# Tuning a minibinder against ClpS

Our target is the ATP-dependent Clp protease adapter protein ClpS, from an unclassified Pseudoalteromonas.

Target sequence: MSGLKQADEIDTVRDSEKQKLQPPRKYQVILNNDDFTPMDFVVEVLIQFFNMNSDQAAEIMLKVHYDGKAICGIYSADIAQTRVEQVNKYARDNEHPLLCQCEQV

Starting binder: NENLEFARRFKKHPIDPKEFLELLKLFKKDPEKGKEYLKEQGDEEKAELREEFIEIVLRAEKRLQ

Computed backbone of the complex, before any changes:
Amino acid sequence: MSGLKQADEIDTVRDSEKQKLQPPRKYQVILNNDDFTPMDFVVEVLIQFFNMNSDQAAEIMLKVHYDGKAICGIYSADIAQTRVEQVNKYARDNEHPLLCQCEQV
Amino acid sequence: NENLEFARRFKKHPIDPKEFLELLKLFKKDPEKGKEYLKEQGDEEKAELREEFIEIVLRAEKRLQ
């Protein structure tokens, strides 16, 4: 249960945050299913790059298989793009076709 | 290939994520009790799928430690 202690506060919008840090636009980072990337590699990616524990990673991995893709996190534009680039590079460095993408929420 | 076969088995034997998380906790605590619990469910193919997926998750977690 502590792994679900609302680390994803992005789904809780607070209109009282009038800060100059960034615009309110958010991007979701998506991991796509494919037929060749080993599932244990996908779990590793979820833990290493998206700060998931094994429980969260297993849940997302199941979603990827059932739905063909899953949202792994929601971030500002710069952070989302960086995560996408890191994951795709890591996958290619290990010779896997795993595809990570981001899109505006 | 193995990933395609797993995808087909997942569709045939859907795994509720919350139920799976409880199974994962049980296997971490006592693997033999986890196996006995799955055997008692009476669906050998479903039990094999869950156990294989548990092993995949645990293997990945171990490699990162």
């Amino acid at each position: 249960m502590s792994g679900l202690k609302q680390a994803d506060e992005i789904d809780t919008v607070r209109d009282s945050e009038k800060q100059k840090l960034q615009p309110p636009r958010k991007y979701q980072v998506i991991l796509n299913n494919d037929d060749f990337t080993p599932m244990d590699f996908v779990v590793e990616v979820l833990i290493q790059f998206f700060n998931m524990n094994s429980d969260q990673a297993a849940e997302i991995m199941l979603k990827v298989h059932y739905d063909g893709k899953a949202i792994c996190g929601i971030y500002s534009a710069d952070i989302a793009q960086t995560r996408v680039e890191q994951v795709n590079k890591y996958a290619r460095d290990n010779e896997h076709p795993l595809l990570c993408q981001c899109e505006q929420v | 290939n193995e990933n395609l076969e797993f995808a087909r088995r997942f569709k045939k034997h859907p795994i509720d994520p919350k139920e799976f998380l409880e199974l994962l906790k049980l296997f971490k605590k006592d693997p033999e009790k986890g196996k006995e619990y799955l055997k008692e469910q009476g669906d050998e193919e479903k039990a094999e799928l869950r156990e294989e997926f548990i092993e995949i998750v645990l293997r990945a977690e171990k490699r990162l430690q």

Every structure and outcome here is a computed prediction, untested by experiment.

## 1. F53M, E55K and R63K

The F53M, E55K, R63K variant should, by prediction, bind more tightly than the starting design, our first reference. In the binder's fourth helix, Phe53 rests on target Met61 and Leu62, whereas Met53 only grazes Leu62. Binder Arg63 forms salt bridges with target Asp40 and Glu44, and lysine keeps only the latter. Binder position 55 makes no lasting contact either way. These thinner contacts don't explain the gain, but all three mutations carry forward.

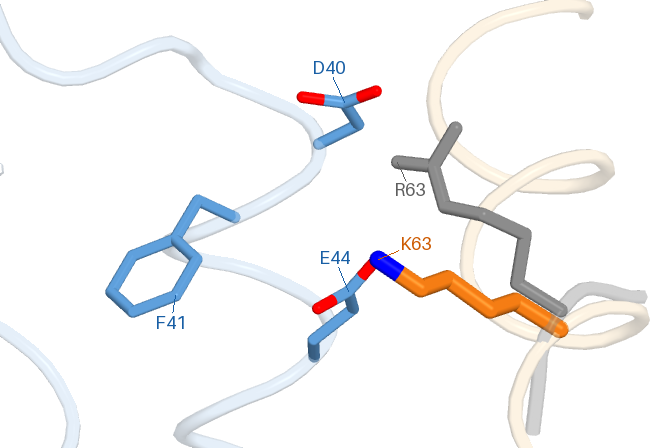
R63K beside target Asp40, Phe41 and Glu44, with the old side chain gray, the new one orange and target residues blue. Only one of the repeated predictions is pictured each time, with dashes for its possible hydrogen bonds; the text follows the consensus of the predictions, so the two can differ.

## 2. F10L, L24Y and K25E

In the model, F10L, L24Y and K25E together render the binder about as sticky as before. Binder position 10 trades target Leu62 for Met39, binder Tyr24 adds a hydrogen bond to target Ser54, and binder Glu25 approaches the like-charged target Asp55. The binder's Lys28 loses its own bond to that serine. Gains and losses may cancel, and the reference stays.

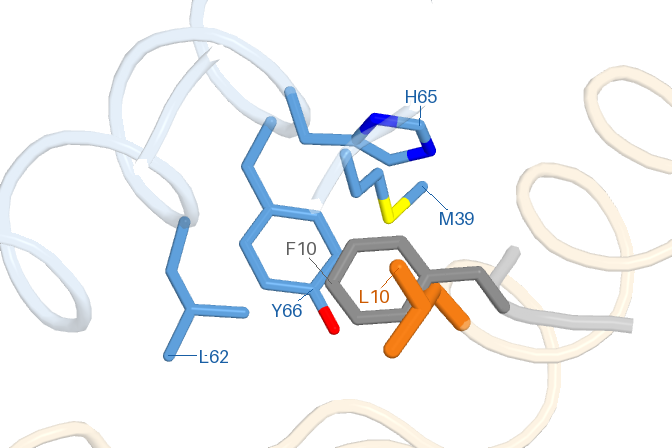
F10L among target Met39, Leu62, His65 and Tyr66.

## 3. K25E

Introducing K25E alone is predicted to leave binding essentially intact. Lys25, in the binder's second helix, only brushes target Asp55. Glutamate puts two negative charges close together, but the contact is perhaps too peripheral to matter. We keep lysine.

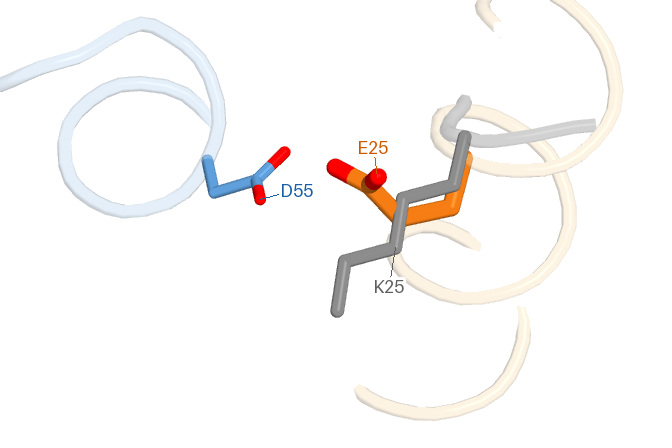
K25E next to target Asp55.

## 4. N1F

Here's the takeaway for N1F: predicted binding deteriorates. Asn1, at the binder's tip, lightly touches target Phe36. With a large hydrophobic ring there, the binder cannot be placed reliably, so contacts offer no explanation. Asparagine stays.

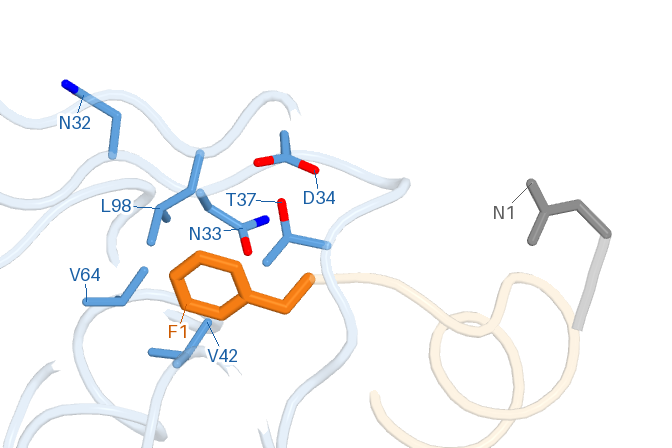
N1F laid onto the reference pose, near target Asn33, Asp34, Thr37 and Val64.

## 5. K63Y

Against the reference, K63Y is predicted to give a poorer binder. Binder Lys63 lies against target Glu44 and pairs with its charge. Neutral tyrosine finds no steady partner, and the binder docks differently. The salt bridge may help position the fourth helix, and we retain it.

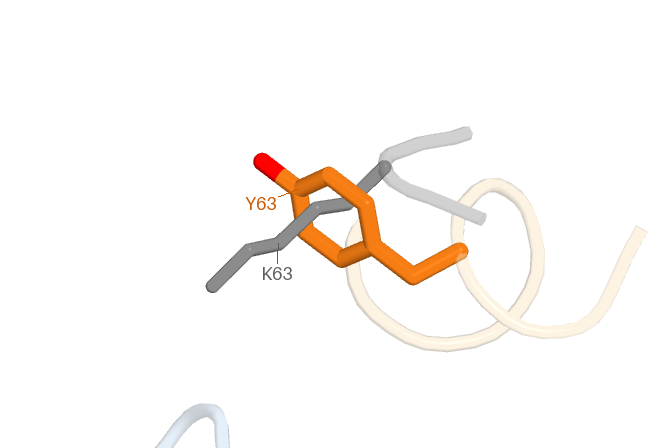
K63Y, with the old binder laid onto the new pose and no target residue close enough to draw.

## 6. F10L

With F10L alone, computed binding appears enhanced. In the binder's first helix, Phe10 touches target Leu62, His65 and Tyr66. Leucine keeps the last two and reaches target Met39, while binder Met53 settles against target Leu62. The smaller, branched hydrophobe plausibly fits this patch better, and this variant becomes the reference.

So why is variant 2 neutral? L24Y, alone or with K25E, probably offsets the benefit.

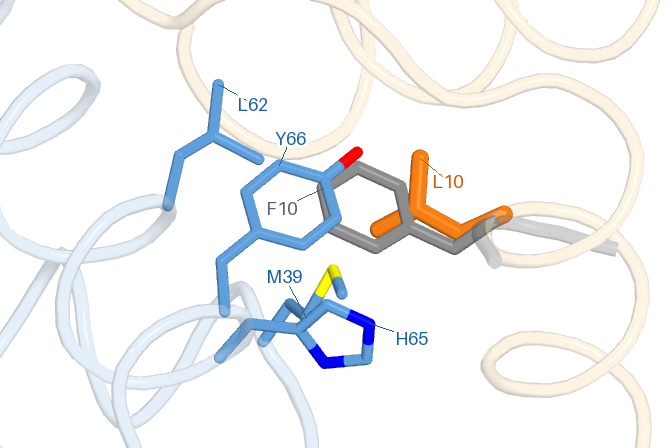
F10L with target Met39, Leu62, His65 and Tyr66.

## 7. N1F

On this new background, the N1F variant is expected to bind far less tightly than the reference. Binder Asn1 rests on target Phe36, whereas phenylalanine reaches in among target Met39, Val42, Met61, Val64 and Leu98 and adds backbone hydrogen bonds. Meanwhile, binder Asn3 loses its hold on target Phe36 and Pro38. That rearrangement may be costly, though it hardly explains so large a drop. More contacts need not mean a better design, and we keep asparagine.

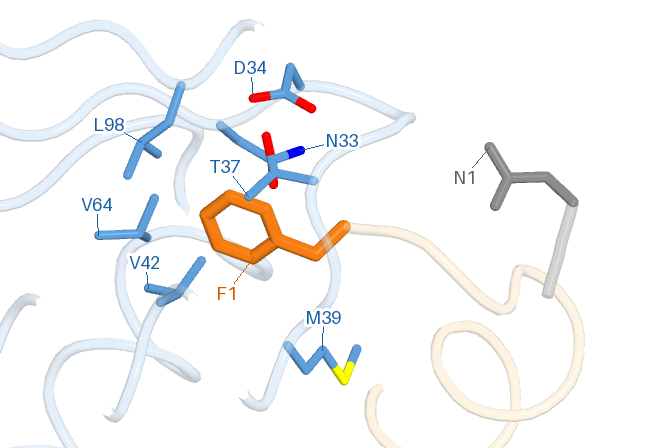
N1F amid target Met39, Val42, Val64 and Leu98, with the old binder laid onto the new pose.

## 8. V57F

As modelled, V57F makes the binder less sticky. Val57, in its fourth helix, sits against target Ser54 and Ala58, and phenylalanine adds target Val43 and Ala57. But binder Leu24 and Lys28 let go of target Asp55, and binder Met53 leaves target Leu62. The ring may wedge the surfaces apart. Valine stays.

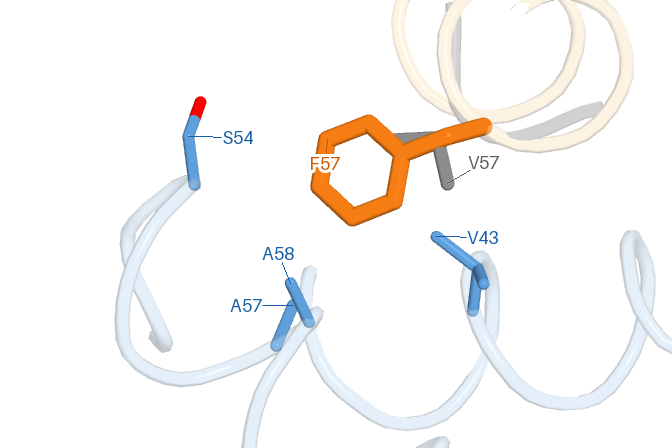
V57F against target Val43, Ser54, Ala57 and Ala58.

## 9. N3Y

Introducing N3Y is predicted to lower binding. Asn3, in the binder's first helix, hydrogen-bonds to the backbone of target Phe36 and touches both it and Pro38. Tyrosine keeps only the proline contact. A short amide seems better suited to this stretch of backbone, and the reference stands.

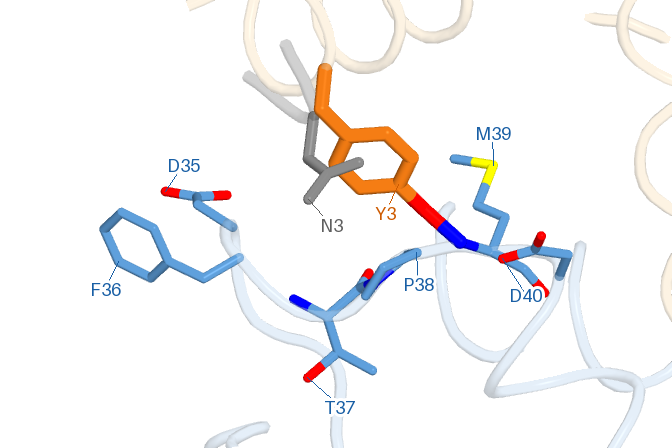
N3Y alongside target residues Asp35 through Asp40.

## 10. L10Q

The takeaway for L10Q is that predicted binding deteriorates sharply. Binder Leu10 nestles against target Met39, His65 and Tyr66, but with glutamine no dependable docking emerges. A polar amide presumably cannot replace the hydrophobic packing that leucine or phenylalanine supplies. We keep leucine.

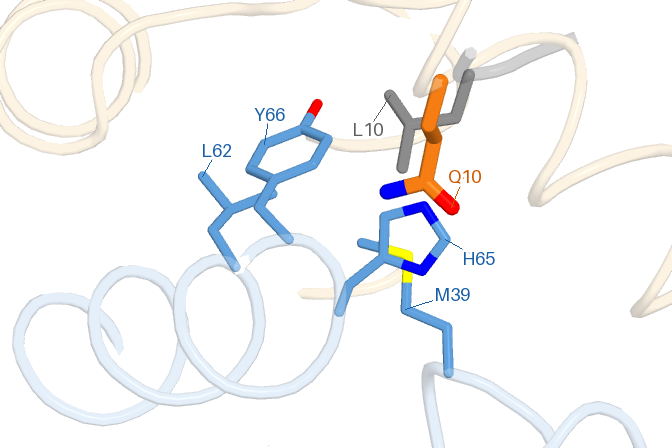
L10Q with target Met39, Leu62, His65 and Tyr66.

## 11. L21F

Against the reference, L21F is predicted to give a far better binder. Leu21, in the binder's second helix, touches only target Asp55, while phenylalanine extends across Asp55, Gln56 and Glu59. These are polar residues, but their side-chain carbons may offer a shelf for a flat ring. Farther away, binder Asn3 gains hydrogen bonds to the target backbone at Asp35 and Thr37, which may also help, although some packing is lost elsewhere. This becomes our reference.

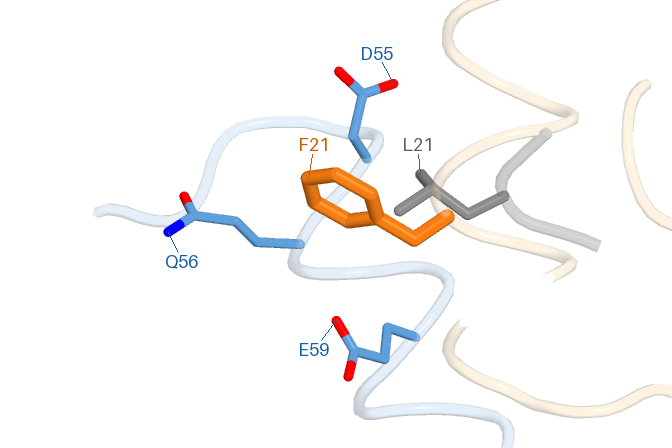
L21F beside target Asp55, Gln56 and Glu59.

## 12. I15M, R59Y and K63N

In the presence of I15M, R59Y and K63N, computed binding appears greatly diminished. Ile15, in a binder loop, touches target Leu62 and makes a backbone hydrogen bond to target Tyr66. Binder Arg59 and Lys63 pair with target Asp40 and Glu44, respectively. None of the replacements holds a contact, and binder Asn3 loses its hydrogen bonds too. Removing positive charges opposite acidic residues is a likely cause, but we cannot separate the three mutations. All are dropped.

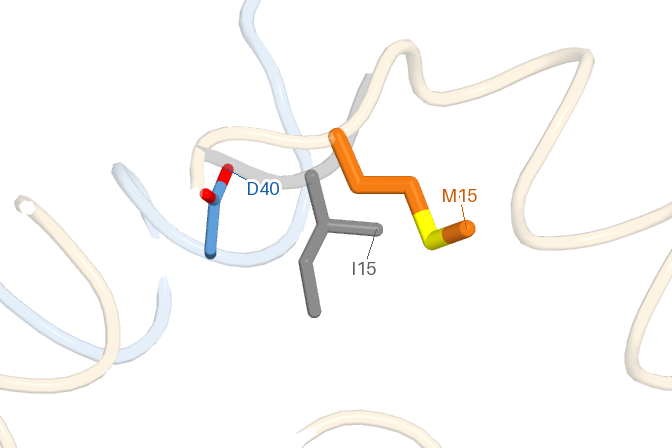
I15M and target Asp40, with the old binder laid onto the new pose.

## 13. P17H

The P17H variant is expected to bind about as well as the reference. Pro17, in the binder's second helix, meets target Glu59, Leu62 and Lys63. Histidine instead meets target Asp35, Phe36 and Met39 and bonds to the backbone of Thr37. The binder has docked differently, so we cannot conclude that histidine suits the original site. Proline stays.

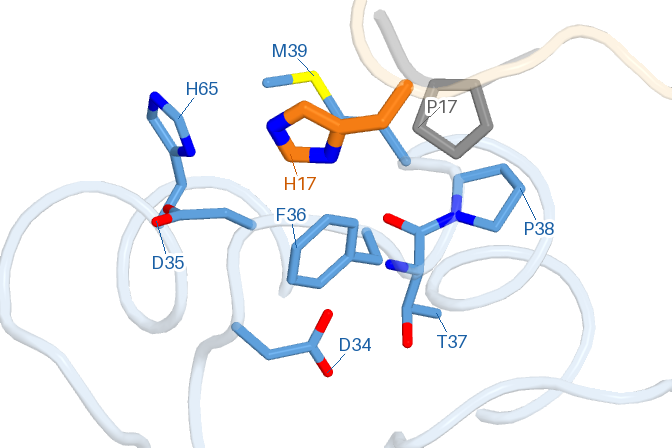
P17H near target Asp35, Phe36, Thr37 and Met39, with the old binder laid onto the new pose.

## 14. M53Y

In the prediction, M53Y renders the binder less sticky. Binder Met53 now lies against target Met39 and Met61. Tyrosine touches target Ala58, Met61 and Leu62 and hydrogen-bonds to the alanine's backbone, yet binder Pro17, Phe20 and Phe21 each lose some packing. A rigid ring may crowd the second helix where flexible methionine adapts. We keep methionine.

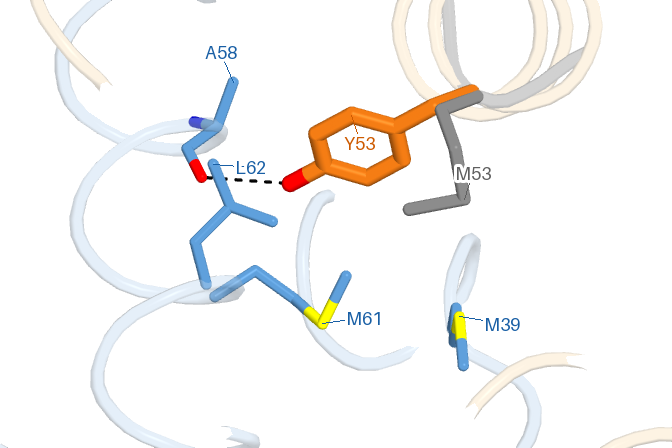
M53Y among target Met39, Ala58, Met61 and Leu62.

## 15. F20L

Introducing F20L is predicted to lower binding severely. Phe20, in the binder's second helix, covers target Ala58 and Leu62. With leucine the binder shifts, and this position meets target Met39 instead. The swap that helps at binder position 10 hurts here, perhaps because this patch needs the ring's full breadth. Phenylalanine stays.

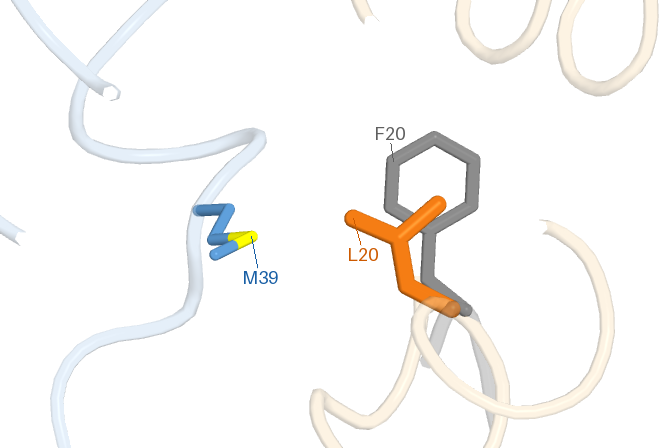
F20L and target Met39, with the old binder laid onto the new pose.

## 16. P17Y

Here's the takeaway for P17Y: predicted binding holds roughly steady. Where binder Pro17 touches target Glu59, Leu62 and Lys63, tyrosine finds target Pro38, Met39, Met61 and His65 in another docking arrangement. As with histidine, new contacts may compensate for those abandoned. The reference is unchanged.

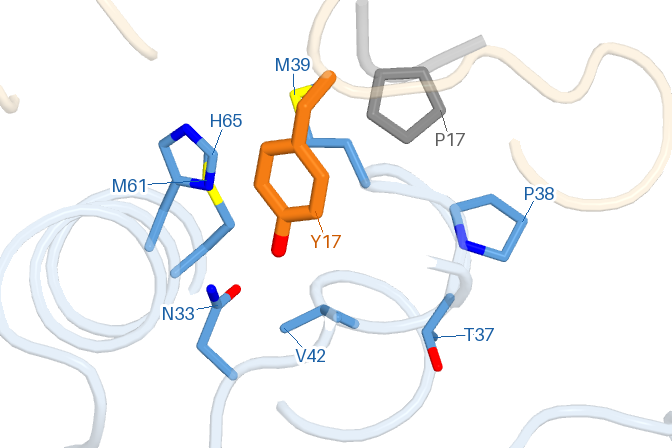
P17Y near target Pro38, Met39, Met61 and His65, with the old binder laid onto the new pose.

## What ClpS wants from a binder

Our best design is variant 11, which carries F10L, L21F, F53M, E55K and R63K and is predicted to bind far better than the start.

Final binder: NENLEFARRLKKHPIDPKEFFELLKLFKKDPEKGKEYLKEQGDEEKAELREEMIKIVLRAEKKLQ

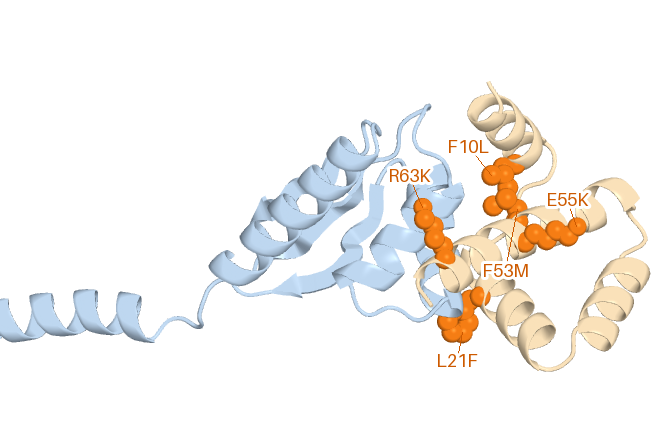
The final complex, with the target pale blue, the binder pale orange and the mutated side chains as orange spheres.

The predictions favor hydrophobic side chains sized to each site. On the binder, that means leucine at 10, facing target Met39, His65 and Tyr66; phenylalanine at 20, over target Ala58 and Leu62; and phenylalanine at 21, along target Asp55, Gln56 and Glu59. At binder positions 53 and 57, flexible methionine and compact valine fare better than the rings tried in their place.

Around that core, they favor polar partners. Binder Asn3 bonds to the target's loop backbone, and binder Lys28 and Glu61 bond to target Ser54. Positive charges at binder positions 59 and 63 meet target Asp40 and Glu44, although only 63 is tested alone.

Finally, the predictions argue against aromatic replacements at binder positions 1, 3, 53, 57 and 63, a polar residue at 10, and a smaller one at 20. Added bulk deserves particular caution when its new contacts come at its neighbors' expense.